# Substitutions in a nanobody against a GNAT-family N-acetyltransferase

## The target and the starting design

The target is a GNAT family N-acetyltransferase from unclassified Acidocella, possibly one domain of the full sequence. Enzymes of this family transfer an acetyl group from acetyl-CoA to a substrate. The binder is a nanobody, a single antibody domain that recognises its target mainly through three loops, CDR1 to CDR3. All structures and outcomes here are computed by a structure prediction model; none is measured in an assay. Residues are numbered sequentially along each chain shown, not by an antibody scheme.

Target sequence: MSLTARRAAAADAALLLRLSRDFHLEDGSPLDAAAEATIAHVAAGEPLAPAYILELDGETAGFFILTLGYSVENGGADGFIDDLYLRPELRGRGLGRRAVELAIAAARELGIRALLLEVEAPNQRAYDLYRKMGFTDTKRRLLRQVIAAD

Starting nanobody sequence: QVKLEESGGGSVQAGGSLRLSCAASGHIYSRYHMGWFRQVPGKEREGVARIKVGGGYTWYADSVRDRFTISQDNAKNTVYLQMNSLKLEDTAIYYCTLERLSGRIYVPDFFVWGQGTQVTVSS

This is the structural model for those sequences.
């Protein structure tokens, strides 16, 4: 039996929200109301943020979200793995690597030319794994400025 | 490097209780999770319970919710699994684990694993 991914549809909104809440609670960064509204919008079919449900033997195993962009440097469509989550009972079986492989496959199907992800600086084990999977280090810092809406 | 040592396994009749312990040697950071997996021979491992080091989060598999309780003693780098109302289907090898959650992407399975302790529930 192997892990599979399917494109989330509007009917998956409650499921995606539940999985995302569980993920962020475990991470220590609970969703606020704005983030929950964003997840609901993603589930409803945000074109810039396709979401996927991970399944094992027909049962929900987790989810991932890609965020899409367009990059001169990368020669066209690009994207980020924004979130990727496996339910805790399914961990320890190598399914996390499979989930990243499925995200890469989804990106290929969408015509994405470059798929990006973030790794925290002290996490050398994850960095080494992603390098083995074919990700290369851009050697750039990712910086954020919050832009207030008017 | 961190090593995990389980103890407390053994045999018990259905309806009984056992308490497993897992002591970590080495430094444990507050963003790590410790927990328990179990494996019945010939089946896949399954997660049982998980606790964030330093508190703020616990998780239980549906099959053990309300019967098992995970707790920690940070001064001793030790987590405990109190298993009450044990059933025949709880028979398995129980492994203590250490996991680091990697921000917004769950990193594929960089667990530290204990050697396992057998729990046998008989009728």
């Amino acid at each position: 039996m192997s892990l599979t991914a399917r494109r989330a549809a509007a009917a998956d909104a409650a499921l995606l929200l539940r999985l995302s809440r569980d993920f962020h609670l475990e991470d220590g960064s609970p969703l606020d109301a704005a983030a929950e509204a964003t997840i609901a919008h993603v589930a409803a079919g945000e074109p810039l943020a396709p979401a996927y449900i991970l399944e094992l033997d027909g049962e929900t195993a987790g989810f991932f979200i890609l965020t899409l962009g367009y990059s001169v440097e990368n020669g066209g469509a690009d994207g980020f793995i924004d979130d990727l989550y496996l339910r805790p009972e399914l961990r320890g079986r190598g399914l996390g690597r499979r989930a990243v492989e499925l995200a890469i496959a989804a990106a290929r199907e969408l015509g994405i030319r470059a798929l990006l992800l973030e790794v925290e600086a002290p996490n050398q084990r994850a960095y080494d794994l992603y390098r083995k999977m074919g990700f290369t280090d851009t050697k750039r810092r990712l910086l954020r400025q919050v832009i207030a809406a008017d | 490097q961190v090593k995990l040592e389980e103890s407390g396994g053994g045999s018990v009749q259905a309806g009984g209780s056992l308490r497993l312990s897992c002591a970590a040697s080495g430094h444990i950071y507050s963003r790590y999770h410790m927990g328990w997996f179990r494996q019945v021979p010939g089946k896949e491992r399954e997660g049982v319970a998980r606790i964030k080091v330093g508190g703020g989060y616990t998780w239980y598999a549906d099959s053990v919710r309300d019967r098992f309780t995970i707790s920690q003693d940070n001064a001793k780098n030790t987590v405990y699994l109190q298993m009450n109302s044990l059933k025949l289907e709880d028979t398995a090898i129980y492994y203590c684990t250490l996991e680091r959650l990697s921000g917004r992407i769950y990193v594929p399975d960089f667990f530290v694993w204990g050697q396992g302790t057998q729990v046998t529930v008989s009728s």

In the starting model, CDR3 fills the centre of the interface. The binder's R104 forms a salt bridge with the target's D82 and D83, while its backbone pairs with that of the target's L84. Beside it, the binder's Y106 lies on the target's L86 and R91, and D109 hydrogen-bonds to the backbone of the target's G92 to L95 loop. The binder's E99 pairs with the target's R91 but also lies near the target's E26, a like charge. At the edges, R31 in CDR1 forms a salt bridge with the target's E120, H33 hydrogen-bonds to the backbone of the target's E26, and W59 in CDR2 covers the target's P88 and E89. This design is the first baseline.

## R104→K

The first step makes the substitution R104→K in CDR3, and it is predicted to be tolerated, with binding about unchanged. R104 bridges the target's D82 and D83; K104 keeps the salt bridge with D82 and the backbone pairing with L84. Retaining a positive charge beside D82 probably explains the small effect. The baseline keeps R104.

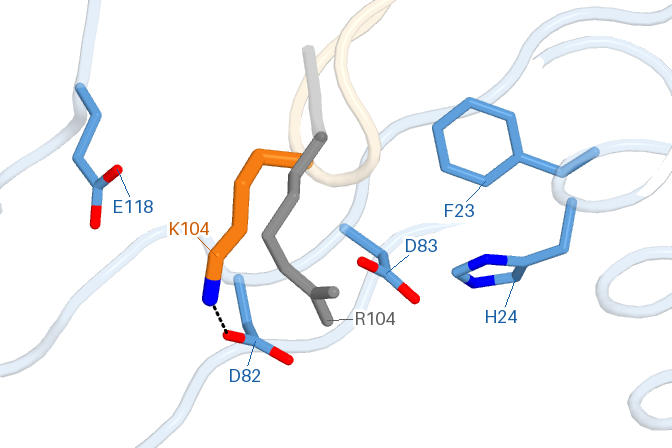
Close-up of R104→K, with the old side chain in gray, the new one in orange and the target's F23, H24, D82, D83 and E118 in blue. Here and below, any dashes link polar atoms that lie close in one sampled model; the text counts only contacts that most of the models share.

## H33→N with S102→D

This step joins H33→N in CDR1 to S102→D in CDR3, and the pair is predicted to improve binding. H33 bonds to the backbone of the target's E26, whereas N33 bonds to that residue's side chain. S102 makes one hydrogen bond to the target's N123; D102 keeps it, adds one to the backbone of E120 and touches V119. The added polar contacts may outweigh the placing of an acid near the acidic E120, but the step cannot divide the credit. Both substitutions enter the baseline.

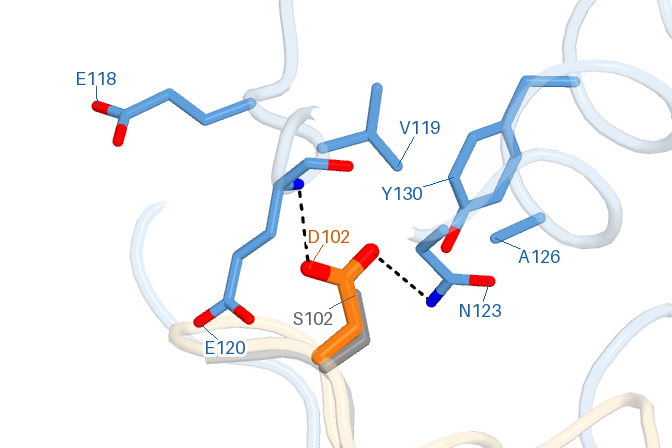
Close-up of S102→D, with the target's E118, V119, E120, N123, A126 and Y130.

## Y29→S

Replacing Y29 in CDR1 with serine is expected to enhance affinity. The tyrosine only grazes the target's P122, and S29 has no steady contact with the target at all. The benefit therefore does not come from a new contact; a plausible reading is that a small polar residue suits this exposed edge better than a large ring with little to cover. S29 joins the baseline.

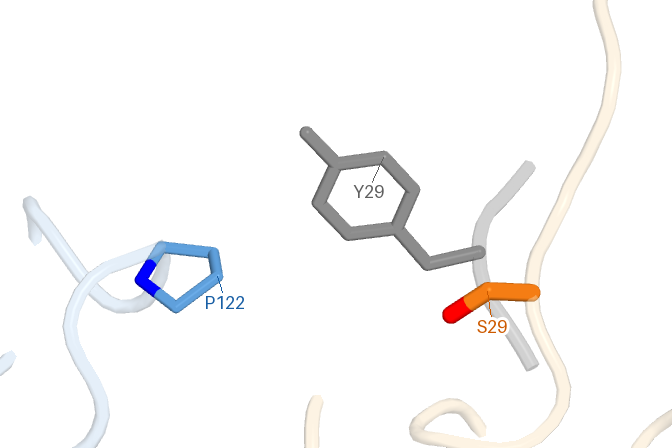
Close-up of Y29→S beside the target's P122.

## F110→Y

In CDR3, F110→Y is predicted to make no real difference to binding. Both side chains lie against the target's R125, so the aromatic contact survives and the added hydroxyl finds no recorded partner. F110 stays in the baseline.

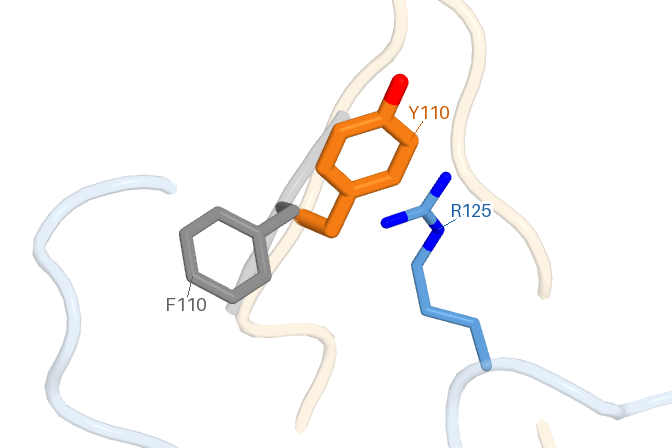
Close-up of F110→Y against the target's R125.

## R31→K

The substitution R31→K, in CDR1, is predicted to impair binding, although the positive charge is kept. In the current baseline R31 forms salt bridges with two target acids, D27 and E120; K31 holds only E120. Arginine's larger charged group can more readily serve two acids at once, which may be why lysine falls short. A salt bridge between the binder's E44 and the target's R93 also disappears. R31 is retained.

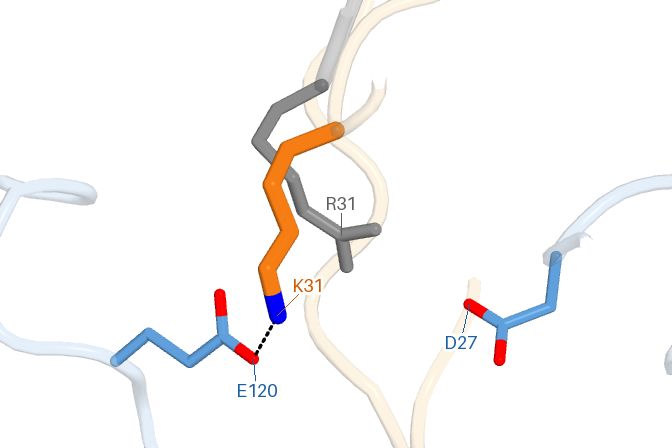
Close-up of R31→K with the target's D27 and E120.

## E99→Q with D102→E

Two CDR3 substitutions, E99→Q and D102→E, are made together and are expected to reduce affinity. Q99 trades the salt bridge with the target's R91 for an uncharged hydrogen bond, though it also removes the like charge near E26. E102 reproduces nearly all the contacts of D102 with the target's V119, E120 and N123. The lost charge pairing with R91 is a reasonable suspect, but neither substitution is tested alone. The baseline is unchanged.

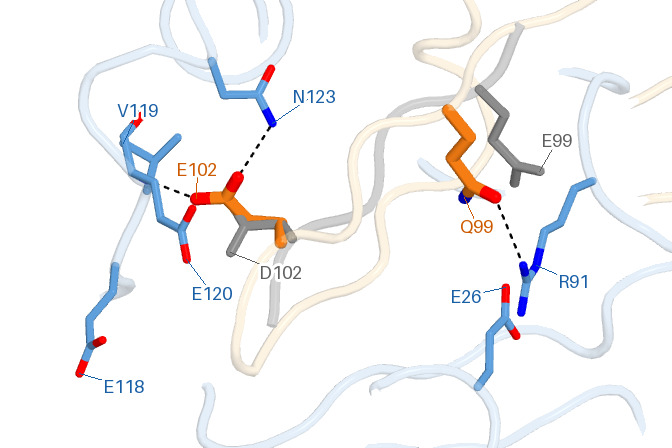
Close-up of D102→E and E99→Q, with the target's E26, R91, E118, V119, E120 and N123.

## K52→L with T58→K

Here K52→L and T58→K, both in CDR2, are combined, and the pair is predicted to be severely damaging. K52 hydrogen-bonds to the backbone of the target's E26; L52 cannot, and merely brushes E26 and G28. Position 58 has no steady target contact with either residue. Losing a polar, positively charged group beside an acidic stretch may account for much of the drop, although a contribution from K58 cannot be excluded. K52 and T58 remain.

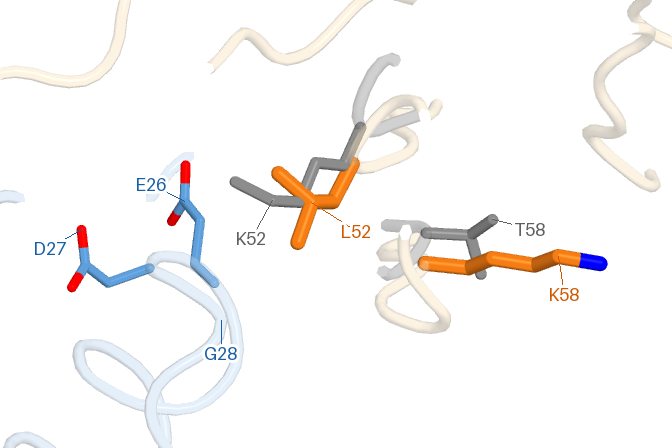
Close-up of K52→L and T58→K near the target's E26, D27 and G28.

## R104→Q

Position 104 is revisited with R104→Q, which is predicted to be tolerated at about the baseline's level. The baseline's arginine has salt bridges with the target's D82 and E118. Q104 gives up both, yet it still hydrogen-bonds to D82 and keeps the backbone pairing with L84. Polar contact with D82 may thus suffice here without a full charge. R104 is kept.

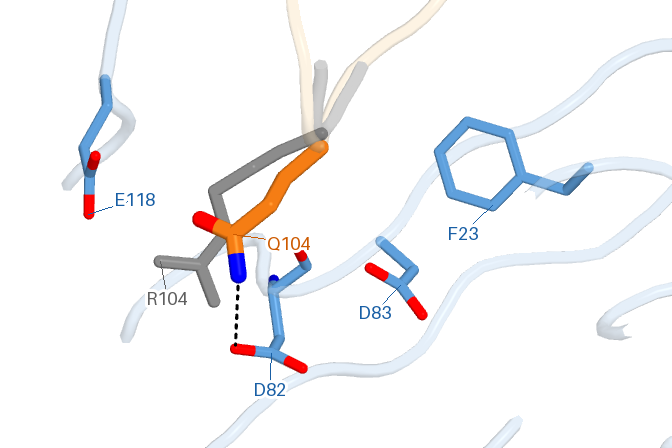
Close-up of R104→Q with the target's F23, D82, D83 and E118.

## Y106→F

Removing one hydroxyl through Y106→F, in CDR3, leaves predicted binding about the same. Y106 rests on the target's R91; F106 turns to F23 and Y85, with the backbone pairing to L84 intact. The ring finds neighbours either way, which suggests that aromatic character matters more here than the hydroxyl. The baseline keeps Y106.

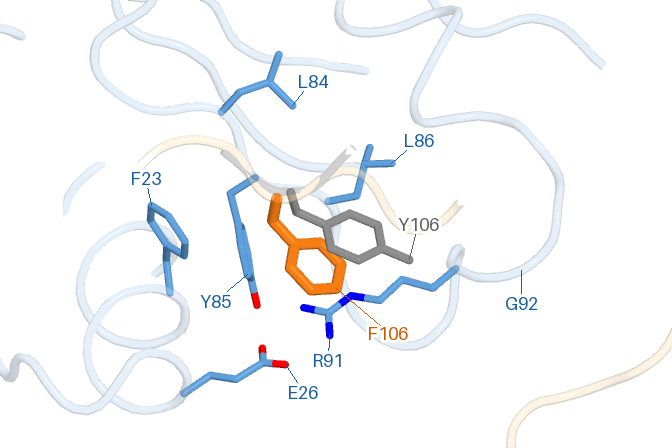
Close-up of Y106→F among the target's F23, E26, L84, Y85, L86, R91 and G92.

## D102→G

Next, D102→G strips the side chain from this CDR3 position, and it too is predicted to be tolerated. D102 touches V119 and E120 on the target and hydrogen-bonds to N123 and the backbone of E120; G102 only grazes E120 and N123. Relief from the like charge near E120 might offset the lost bonds. D102 stays.

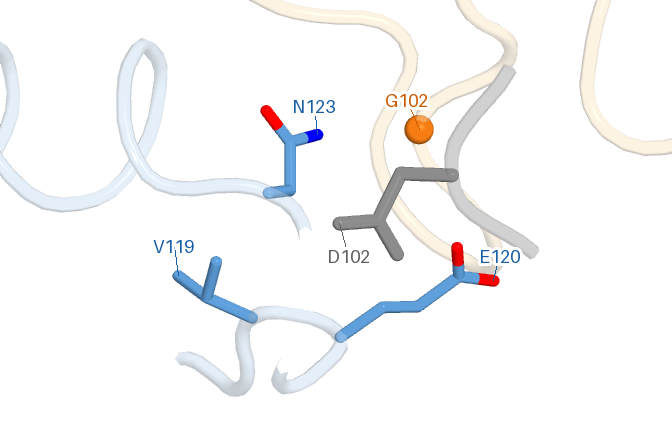
Close-up of D102→G by the target's V119, E120 and N123.

## R50→V with R104→Y

This step pairs R50→V in CDR2 with R104→Y in CDR3 and is predicted to impair binding. R50 hydrogen-bonds to the backbone of the target's P88, and V50 has no steady contact. Y104 preserves the backbone pairing with L84 but loses every side-chain contact with D82, resting on E118 instead. Either loss of polar contact could contribute, and the step does not separate them. Both arginines remain.

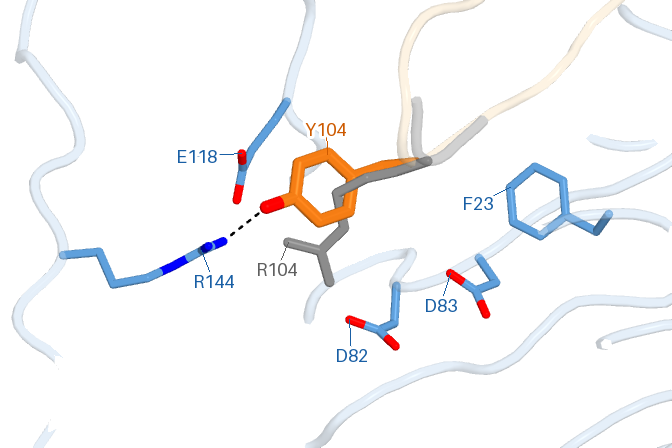
Close-up of R104→Y with the target's F23, D82, D83, E118 and R144.

## L101→Y

The CDR3 substitution L101→Y is expected to reduce affinity, even though it touches more of the target. L101 lies on E26; Y101 covers F23, E26 and D27. The contacts do not explain the loss, though the bulkier ring may fit less comfortably. L101 is kept.

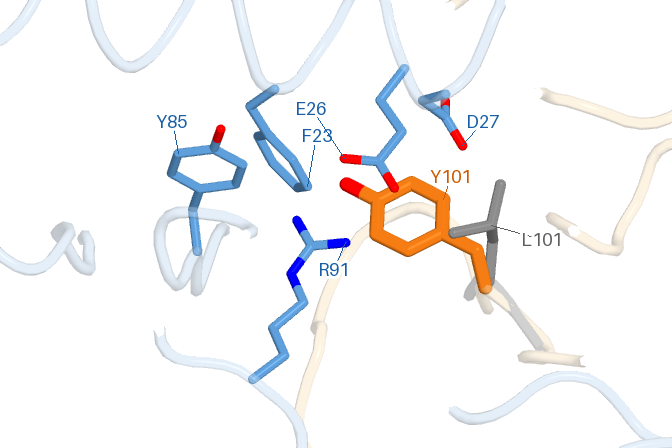
Close-up of L101→Y around the target's F23, E26, D27, Y85 and R91.

## D102→T with G103→A

Neighbouring CDR3 residues change together in D102→T and G103→A, and the pair is predicted to be highly damaging. T102 keeps only the hydrogen bond to the target's N123. G103 bonds through its backbone to E120, and A103 loses that bond. Since D102→G is tolerated, lost side-chain contacts at 102 alone seem an insufficient reason; the missing backbone bond may matter, but A103 is not tested by itself. The baseline stands.

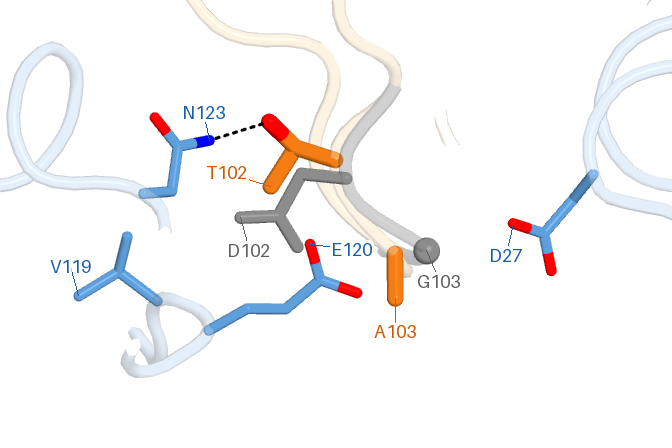
Close-up of D102→T and G103→A near the target's D27, V119, E120 and N123.

## S29→Y with D102→S

In this step S29→Y in CDR1 and D102→S in CDR3 restore the starting residues at both positions, leaving N33 in place. The pair is expected to reduce affinity greatly. The model does not settle on a reliable placement for Y29 or S102, so contacts cannot explain the fall. It does suggest that N33 alone does not secure the earlier gains. S29 and D102 are retained.

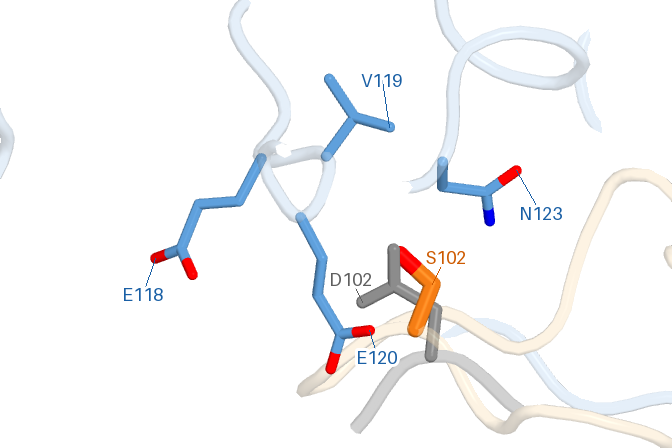
Close-up of D102→S with the target's E118, V119, E120 and N123.

## R100→I

The CDR3 substitution R100→I is predicted to be advantageous. R100 forms a salt bridge with the target's E120 and lies on P122 and N123, while I100 only skims N123 and R125. On contacts alone this looks like a loss, so they do not explain the gain. Nearby, Y106 shifts from R91 to F23, and R104 exchanges its salt bridge with E118 for one with D83. I100 enters the baseline.

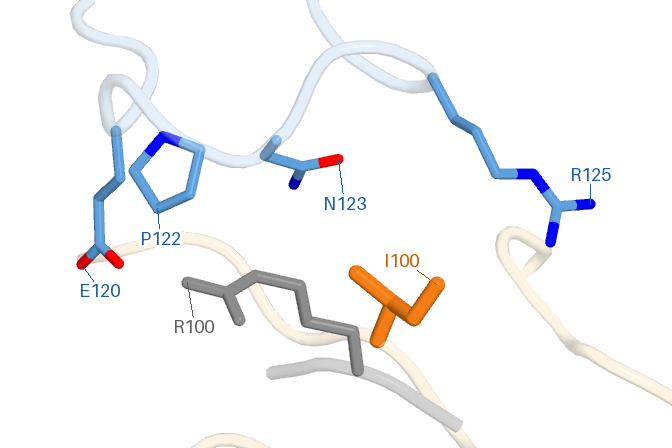
Close-up of R100→I with the target's E120, P122, N123 and R125.

## G103→D

Adding a side chain through G103→D, in CDR3, is predicted to leave binding about unchanged. Both residues make the backbone hydrogen bond to the target's E120. That shared bond may compensate for the acid's unfavourable position near the target's D27. G103 remains.

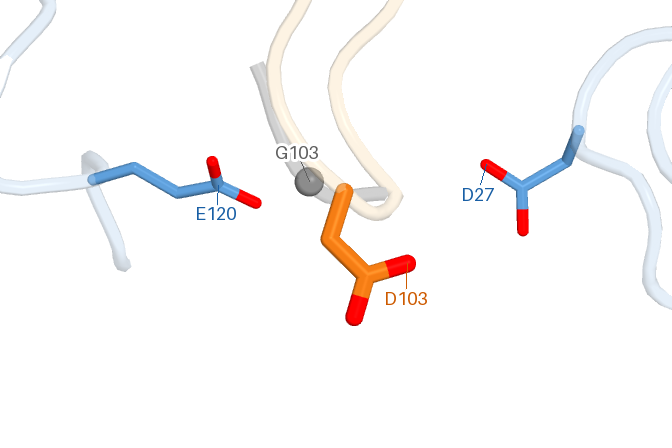
Close-up of G103→D beside the target's D27 and E120.

## Y106→R

The substitution Y106→R is predicted to impair binding. In the current baseline, Y106 contacts F23, E26, D27 and Y85 on the target and hydrogen-bonds to D27. R106 gains a salt bridge with D27 and keeps most of the packing, but it is not aromatic. The new charge pairing apparently does not repay the loss of the ring among F23 and Y85. Y106 stays.

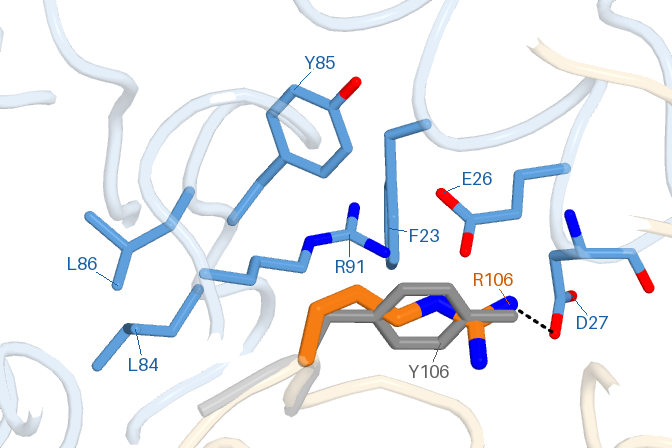
Close-up of Y106→R with the target's F23, E26, D27, L84, Y85, L86 and R91.

## The overall best design

The overall best design is the baseline reached with R100→I. It carries Y29→S, H33→N, R100→I and S102→D, and is predicted to bind far better than the starting nanobody.

Final nanobody sequence: QVKLEESGGGSVQAGGSLRLSCAASGHISSRYNMGWFRQVPGKEREGVARIKVGGGYTWYADSVRDRFTISQDNAKNTVYLQMNSLKLEDTAIYYCTLEILDGRIYVPDFFVWGQGTQVTVSS

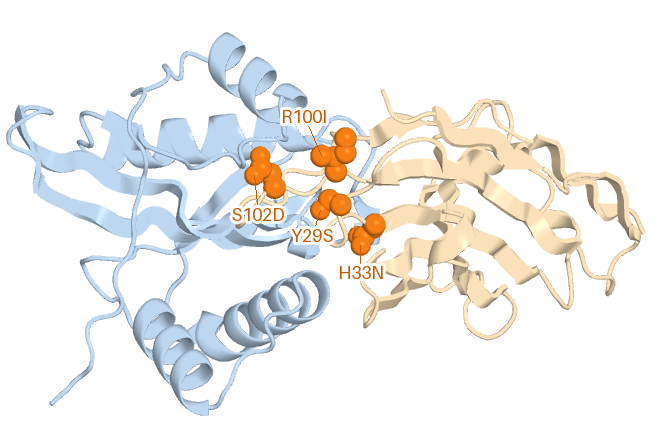
The whole final complex, with the target in pale blue, the binder in pale orange and the side chains that differ from the start as orange spheres.

## What this target wants from a binder

The predictions favor a CDR3 that pairs its backbone with the target's L84 and places a polar side chain at position 104 against D82. Arginine, lysine and glutamine all serve there; tyrosine fares worse, though only alongside R50→V. Position 106 calls for an aromatic ring near F23 and Y85: phenylalanine matches tyrosine, and arginine does not. Phenylalanine and tyrosine are equally acceptable at 110, against R125, while leucine is preferred to tyrosine at 101.

Around the target's acidic patch of E26, D27 and E120, arginine at 31 is favored over lysine. Keeping K52 and E99 also looks prudent, the latter opposite R91, although both were changed only in pairs. More charge is not always better, since isoleucine outperforms arginine at 100. A small polar residue is favored at the edge position 29.

Position 102 needs the most caution. Aspartate belongs to the best design, yet glycine does about as well, and the poor results with glutamate, threonine and serine all come from paired substitutions. At 103, glycine and aspartate both keep the backbone bond to E120; alanine loses it in a pair that fares badly. The predictions therefore advise against giving up polar contacts with D82 or the backbone of E26, replacing the ring at 106 with a charge, or judging a substitution by its number of contacts alone.